Side-chain swaps in a nanobody against a Bradymonadaceae ferredoxin

One arginine stands out among the acidic and nonpolar residues that make up most of this site, a patch of helix and loop on a ferredoxin from Bradymonadaceae. The binder is a 112-residue nanobody, and both chains are numbered sequentially, with no antibody scheme. All structures here are modelled, and every effect on binding is predicted from them rather than measured.

Target sequence: MTSIDDSCSTIAENHCANCYSCAATVDGVTGAELCDVPSADGASENGCVDFLTEQCEREARTMQDPFGDLDQCEAALDDETCDGLVEREALDRPSAPERCERFL

Starting nanobody: EVQLVESGGGLVQAGGSLRLSCVASGILVGDVSLAWYRQPPGNERDWVATIRGDRLFYADSVKGRFTVSRDNAKNTLYLQMNSLEPEDTATYYCWDVNNKIWGQGTLVTVSS

Predicted structure:
């Protein structure tokens, strides 16, 4: 059985991996910016993961049944592209896909 | 009422250049975030470039070839497209990010 903690760490790891790999190839953006993580926490990918995992866990624990929404978020992150991340940053939109907005 | 009117599209040979214009009314181009999108035939709209304040953002496929800019005196957004490839063939749209308004589009066809 997948726990809230396991689901949240998985989506945080996926999102941060997408942001930091994208930032390595795009001038003028940072992983912290692409993932909407405070610069202190986003000094490293691991800091990004720790921050977003805690944020996700706080939100998921308020829900009666979060797992469907967590699964939809994970699927959306699997389809993420660098252009998608940069587009949302460029539009000053939340960094995470719509299915992930309440968690990340 | 906000309106965006694109122009400057046409037929161009691969390797060529075009400059697209998006003339705005009802807004000031310097006060809003504006973007270019394109829709290749039979496909969904793809993001191309955005200007937000002093920051410029480009899709990977156009970086180094396309330049977005604006002229506040003419209330116009531009897309300078260089080194055009057949894959750039699409209808190009101007998008007002803040008001969520599309223009009517201008067709660019790049022949090989």
């Amino acid at each position: 059985m997948t726990s809230i903690d396991d689901s949240c760490s998985t989506i945080a790891e996926n999102h941060c991996a997408n942001c930091y790999s994208c930032a390595a190839t795009v001038d003028g953006v940072t992983g912290a910016e692409l993932c909407d993580v405070p610069s202190a926490d986003g000094a490293s990918e691991n800091g990004c993961v720790d921050f977003l995992t805690e944020q996700c866990e706080r939100e998921a624990r308020t829900m009666q049944d979060p797992f469907g929404d967590l699964d939809q978020c994970e699927a959306a992150l699997d389809d993420e592209t660098c252009d998608g991340l940069v587009e949302r940053e460029a539009l000053d939109r939340p960094s995470a896909p719509e299915r992930c907005e309440r968690f990340l | 009422e906000v309106q965006l009117v694109e122009s400057g599209g046409g037929l161009v040979q691969a390797g060529g250049s075009l400059r697209l214009s998006c003339v705005a009314s009802g807004i000031l181009v310097g006060d809003v975030s504006l973007a270019w999108y394109r829709q290749p035939p039979g496909n969904e709209r793809d993001w191309v470039a955005t200007i937000r304040g002093d920051r410029l953002f480009y899709a990977d496929s156009v970086k180094g070839r396309f330049t977005v800019s604006r002229d506040n005196a003419k209330n116009t957004l531009y897309l300078q497209m260089n080194s055009l490839e057949p894959e750039d063939t699409a209808t190009y749209y101007c998008w007002d990010v803040n008001n969520k308004i599309w223009g009517q589009g201008t067709l660019v066809t790049v022949s090989s």

In the starting model, binder framework residues Y37 and W47 rest against target E87, with W47 also covering V86, and binder D60 makes a backbone hydrogen bond to target D83. From CDR2, T50 and F57 lie on target A90, while R52 and R55 pair with target carboxylates, including E89. From CDR3, V97 touches target L91, and K100 sits near the like charge of the site's arginine, R93. Each design makes one swap in the parent sequence, meaning the best sequence so far, and is compared with it.

In the T50K variant, which changes CDR2, the predicted bond with the target is far weaker than in the parent sequence. The threonine sits against target A90, whereas the lysine design yields no reliable placement, so its contacts cannot be read. A positive charge might seem to suit an acidic site, but a long side chain probably finds no room here. T50 stays.

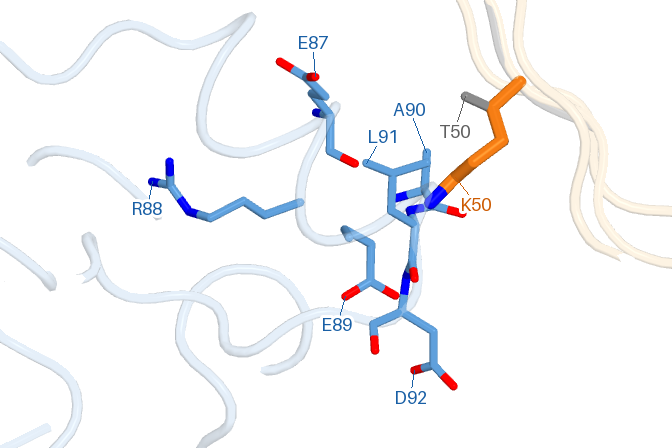
T50K is laid onto the parent's pose beside target E87 through D92, with the old side chain gray, the new one orange and target residues blue. Here and below, any dashes link polar atoms that lie close in one sampled model; the description keeps to bonds found in a majority of the models.

For Y58W, also in CDR2, predicted affinity shows no real departure from the parent sequence. Tyrosine and tryptophan both only graze target V86, so the larger ring appears to have little extra surface to cover. Neighbouring binder F57 picks up a contact with target V29 to no evident benefit, and the swap is not kept.

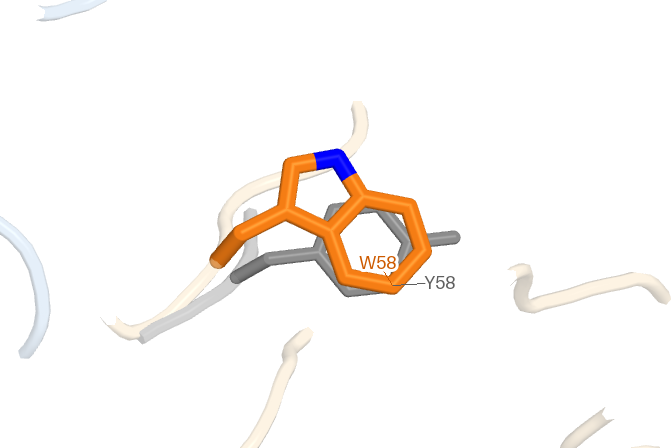
Y58W is shown in close-up, with no target residue near enough to be drawn.

With S33L in CDR1, the predicted strength of binding grows. The serine has no consistent partner, while the leucine settles against target L91. Binder T50 also reaches L91, and binder R52 gives up its contact with target A90. The likely gain is that one leucine shields another from water, which a short, polar serine does poorly. This design becomes the parent sequence.

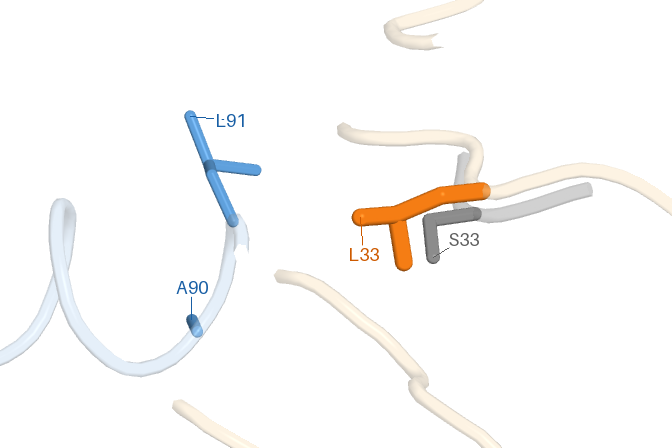
S33L is shown with target A90 and L91.

The CDR2 swap F57M undermines the modelled interaction. In the parent, the phenyl ring spans target V86, E89 and A90, and methionine holds only the latter two. Elsewhere, binder T50 loses target L91, binder R52 regains target A90, and binder K63 forms a hydrogen bond to the backbone of target T25. These additions apparently cannot make up for trading a broad, rigid ring for a narrow, flexible chain. F57 stays.

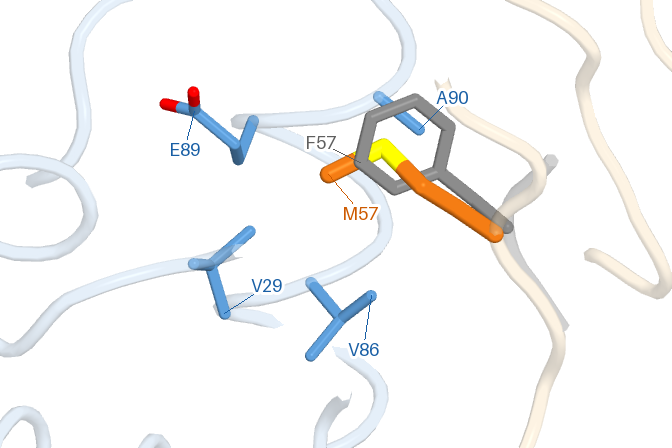
F57M is shown with target V29, V86, E89 and A90.

For the binder carrying R52Y in CDR2, predicted association is strongly disfavored relative to the parent sequence. The arginine holds target E89 through both a salt bridge and a hydrogen bond to its backbone. The tyrosine design has no dependable docked arrangement to inspect, but removing a positive charge beside that glutamate is a plausible cause. The swap is dropped.

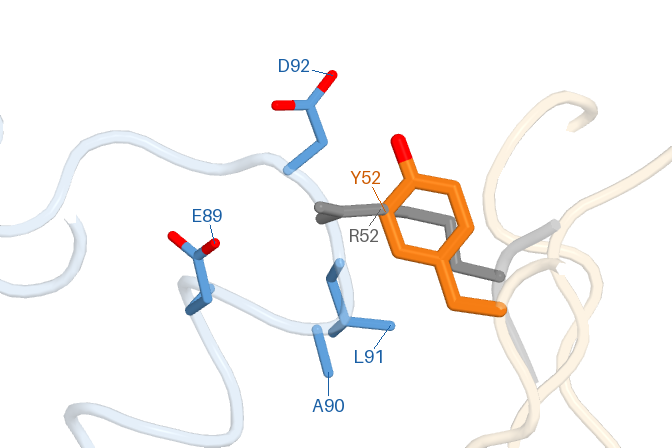
R52Y is shown with target E89, A90, L91 and D92.

Modelling F57L suggests poorer binding to the target. Leucine keeps target V86 and A90 but no longer lies against E89, and the surrounding contacts shift just as they do with methionine. The two replacements each give up a different part of the surface under the ring, which suggests that being nonpolar is not enough and that breadth matters. The parent is unchanged.

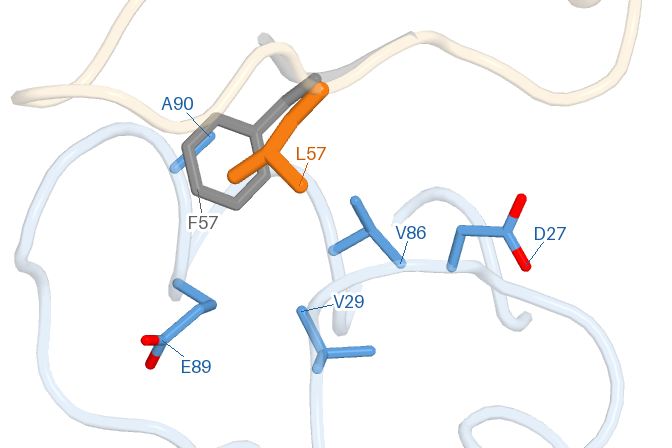
F57L is shown with target D27, V29, V86, E89 and A90.

In the L33Q variant, binding is predicted to be weaker than in the parent sequence. Where the CDR1 leucine fits against target L91, glutamine only brushes L91 and D92. It has the length to reach, so the trouble is more likely its polar amide, a poor match for a hydrocarbon side chain. L33 stays.

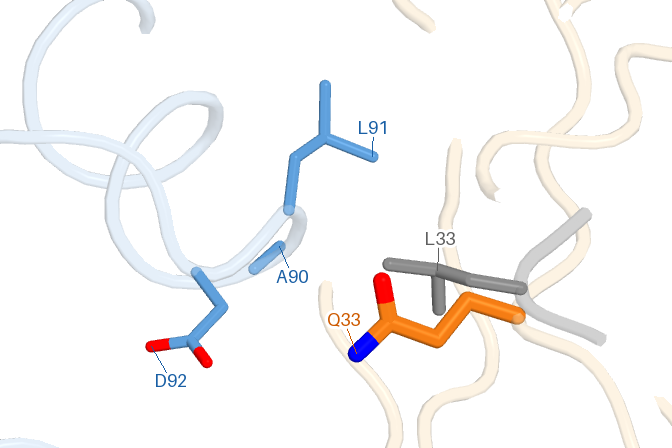
L33Q is shown with target A90, L91 and D92.

With F57Y, computed affinity is about level with the parent sequence. Tyrosine preserves the ring's contacts with target V86, E89 and A90 and adds a hydrogen bond to E89, which may only repay the cost of displacing water. Binder K63 again gains the backbone of target T25, and binder T50 again loses target L91. Since those shifts also accompany methionine and leucine, the aromatic ring is the better explanation for the difference. The parent keeps F57.

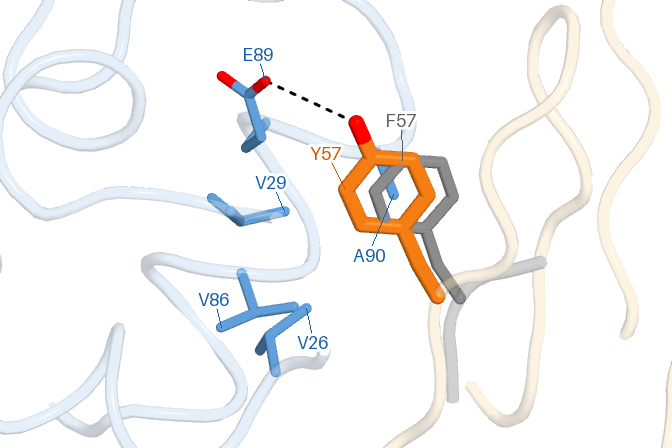
F57Y is shown with target V26, V29, V86, E89 and A90.

For the W95Y variant in CDR3, the predicted strength of binding persists. Tryptophan makes only glancing contact with target L91, and tyrosine has no lasting contact at all. The contact between binder T50 and target L91 also disappears without apparent cost. Position 95 seems to contribute little directly, and the swap is not carried forward.

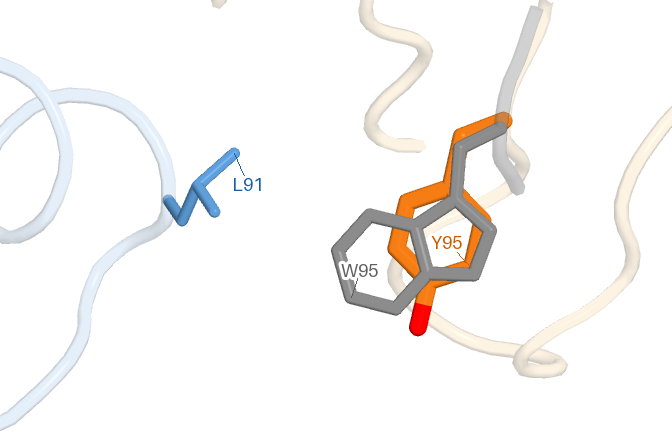
W95Y is shown with target L91.

The swap L33G weakens the predicted interaction. Glycine has no side chain to set against target L91, and the losses spread: binder T50 leaves L91, and binder R52 loses its salt bridge to target E89. Added backbone flexibility may contribute, but serine, glutamine and glycine all trail leucine here, and the simplest common reason is that none covers L91 well. L33 is retained.

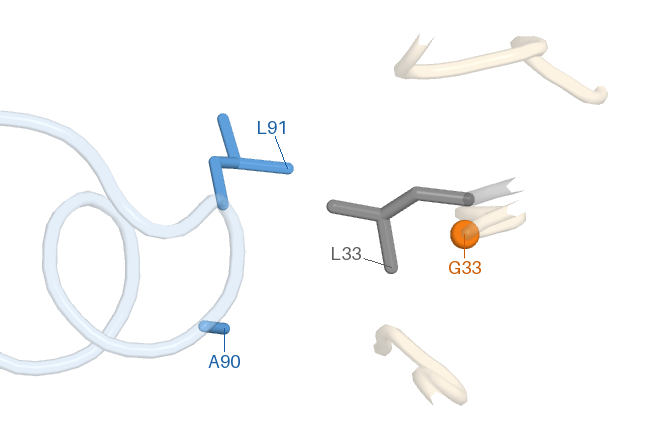
L33G is shown with target A90 and L91.

For the binder carrying Y58R, predicted association is on par with the parent sequence. Arginine skims target V86 much as the aromatic residues do and finds no acidic partner. Binder K63 gains its hydrogen bond to target T25, while binder T50 loses target L91 and binder R55 loses its salt bridge to target E89. Extra positive charge alone does not appear to help, and Y58 stays.

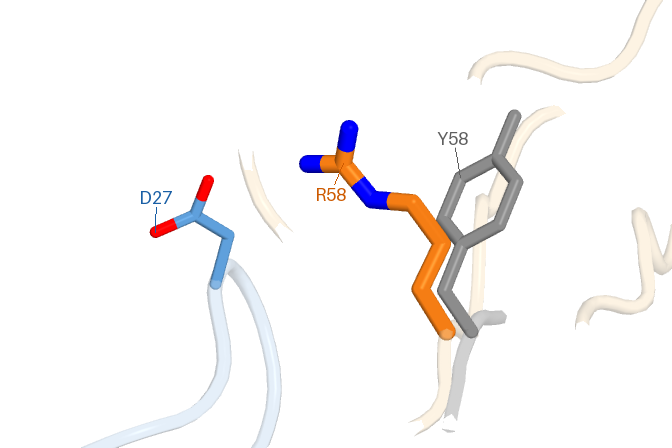
Y58R is shown with target D27.

Modelling T50R suggests much poorer binding. In this parent the threonine nestles against target A90 and L91, and with arginine the nanobody has no trustworthy position on the target. The result echoes lysine and supports the idea of a tight, nonpolar spot, although bulk and charge cannot be separated because both swaps add both. T50 is retained.

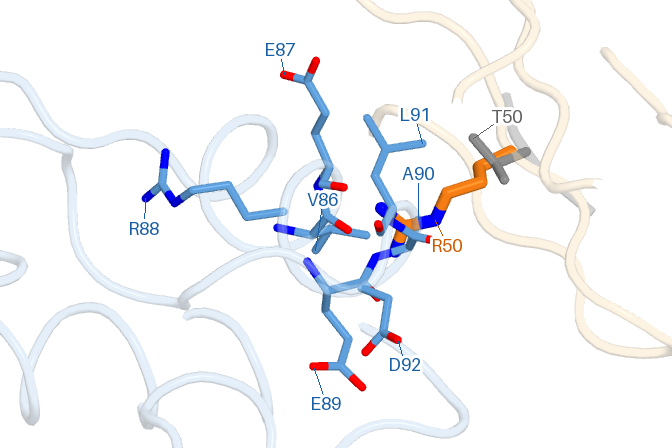
T50R is laid onto the parent's pose beside target V86 through D92.

In the A59R variant, in CDR2, the predicted bond with the target is stronger than in the parent sequence. Alanine hardly reaches target D83, whereas arginine lies along it and forms a salt bridge, with no contacts changing elsewhere. The same residue achieves nothing one position earlier, so the benefit probably comes from placing the charge within reach of a particular carboxylate. A59R joins S33L in the parent sequence.

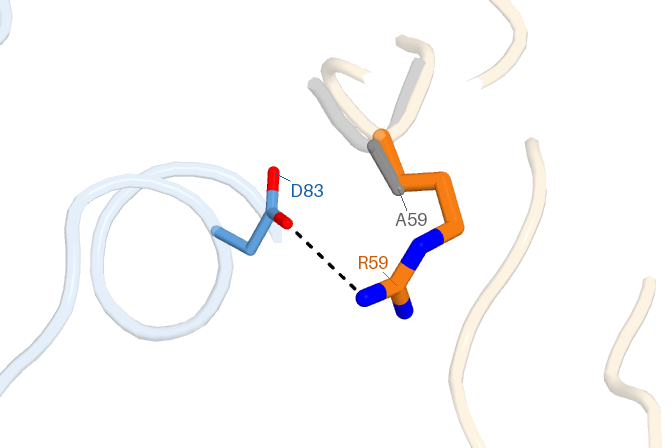
A59R is shown with target D83.

For V97E in CDR3, predicted affinity improves over the parent sequence. The valine in this parent is only in marginal contact with target L91. Glutamate lies against both L91 and R93 and forms a salt bridge with that target arginine. Binder Y37 also gains contact with L91 and a hydrogen bond to R93, while binder R52 loses contact with target D92. An acid likely works on this acidic target because its local partner is positive, and the new Y37 contacts may share in the gain. V97E is carried forward.

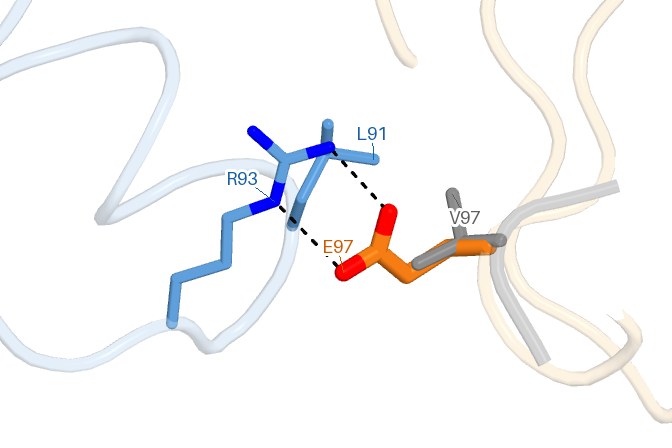
V97E is shown with target L91 and R93.

With R52K, the predicted strength of binding holds about steady. Lysine reproduces the salt bridge and backbone hydrogen bond to target E89 and adds a salt bridge to target D92, which binder L33 now touches too. The additions bring no clear advantage, but they suggest that either long, positive side chain can serve here. The parent keeps R52.

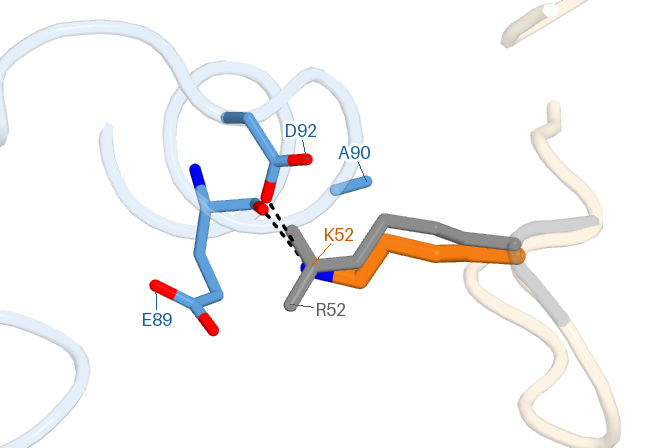
R52K is shown with target E89, A90 and D92.

Made in the parent that now includes R59 and E97, R52Y again undermines the modelled interaction. Tyrosine only grazes target E89, A90 and D92, with neither the salt bridge nor the backbone hydrogen bond. The decline is plain but smaller than before, perhaps because the added charge pairs help hold the nanobody in place. R52 stays.

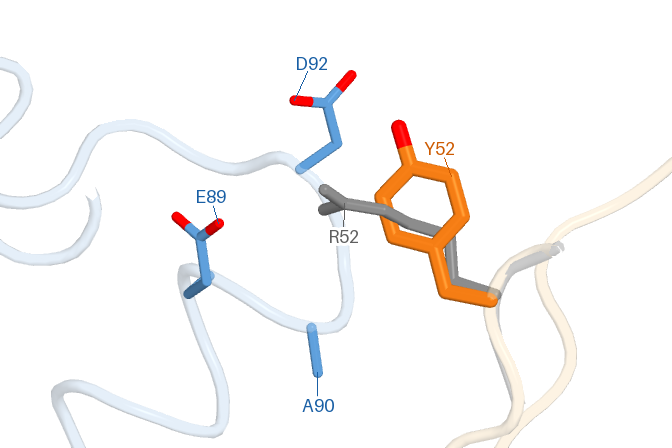
R52Y is shown with target E89, A90 and D92.

The best design overall carries S33L, A59R and V97E. It is predicted to bind far better than the starting nanobody, and its interface is modelled with confidence.

Final sequence: EVQLVESGGGLVQAGGSLRLSCVASGILVGDVLLAWYRQPPGNERDWVATIRGDRLFYRDSVKGRFTVSRDNAKNTLYLQMNSLEPEDTATYYCWDENNKIWGQGTLVTVSS

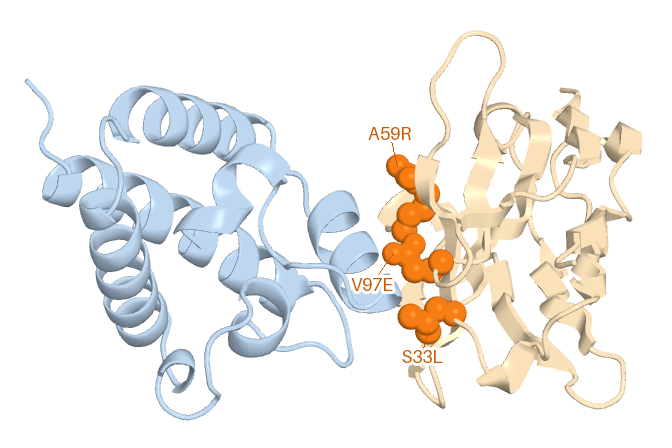
The whole final complex is shown with the target pale blue, the binder pale orange and the side chains changed by S33L, A59R and V97E as orange spheres.

The predictions favor a binder that covers the nonpolar stretch of target V86, A90 and L91 with well-fitted side chains. That means leucine at binder position 33, a compact threonine at 50, and phenylalanine or tyrosine at 57. Around this centre they favor individually matched charges: arginine or lysine at 52 for target E89, arginine at 59 for target D83, and glutamate at 97 for target R93. Binder Y37, W47, R55 and D60 also support the modelled interface, though no swap tests them, while the swaps at 58 and 95 make little difference.

The changes to avoid, on these predictions, are long positive side chains at 50, polar or very small residues at 33, loss of the aromatic ring at 57, and an uncharged ring in place of the positive residue at 52.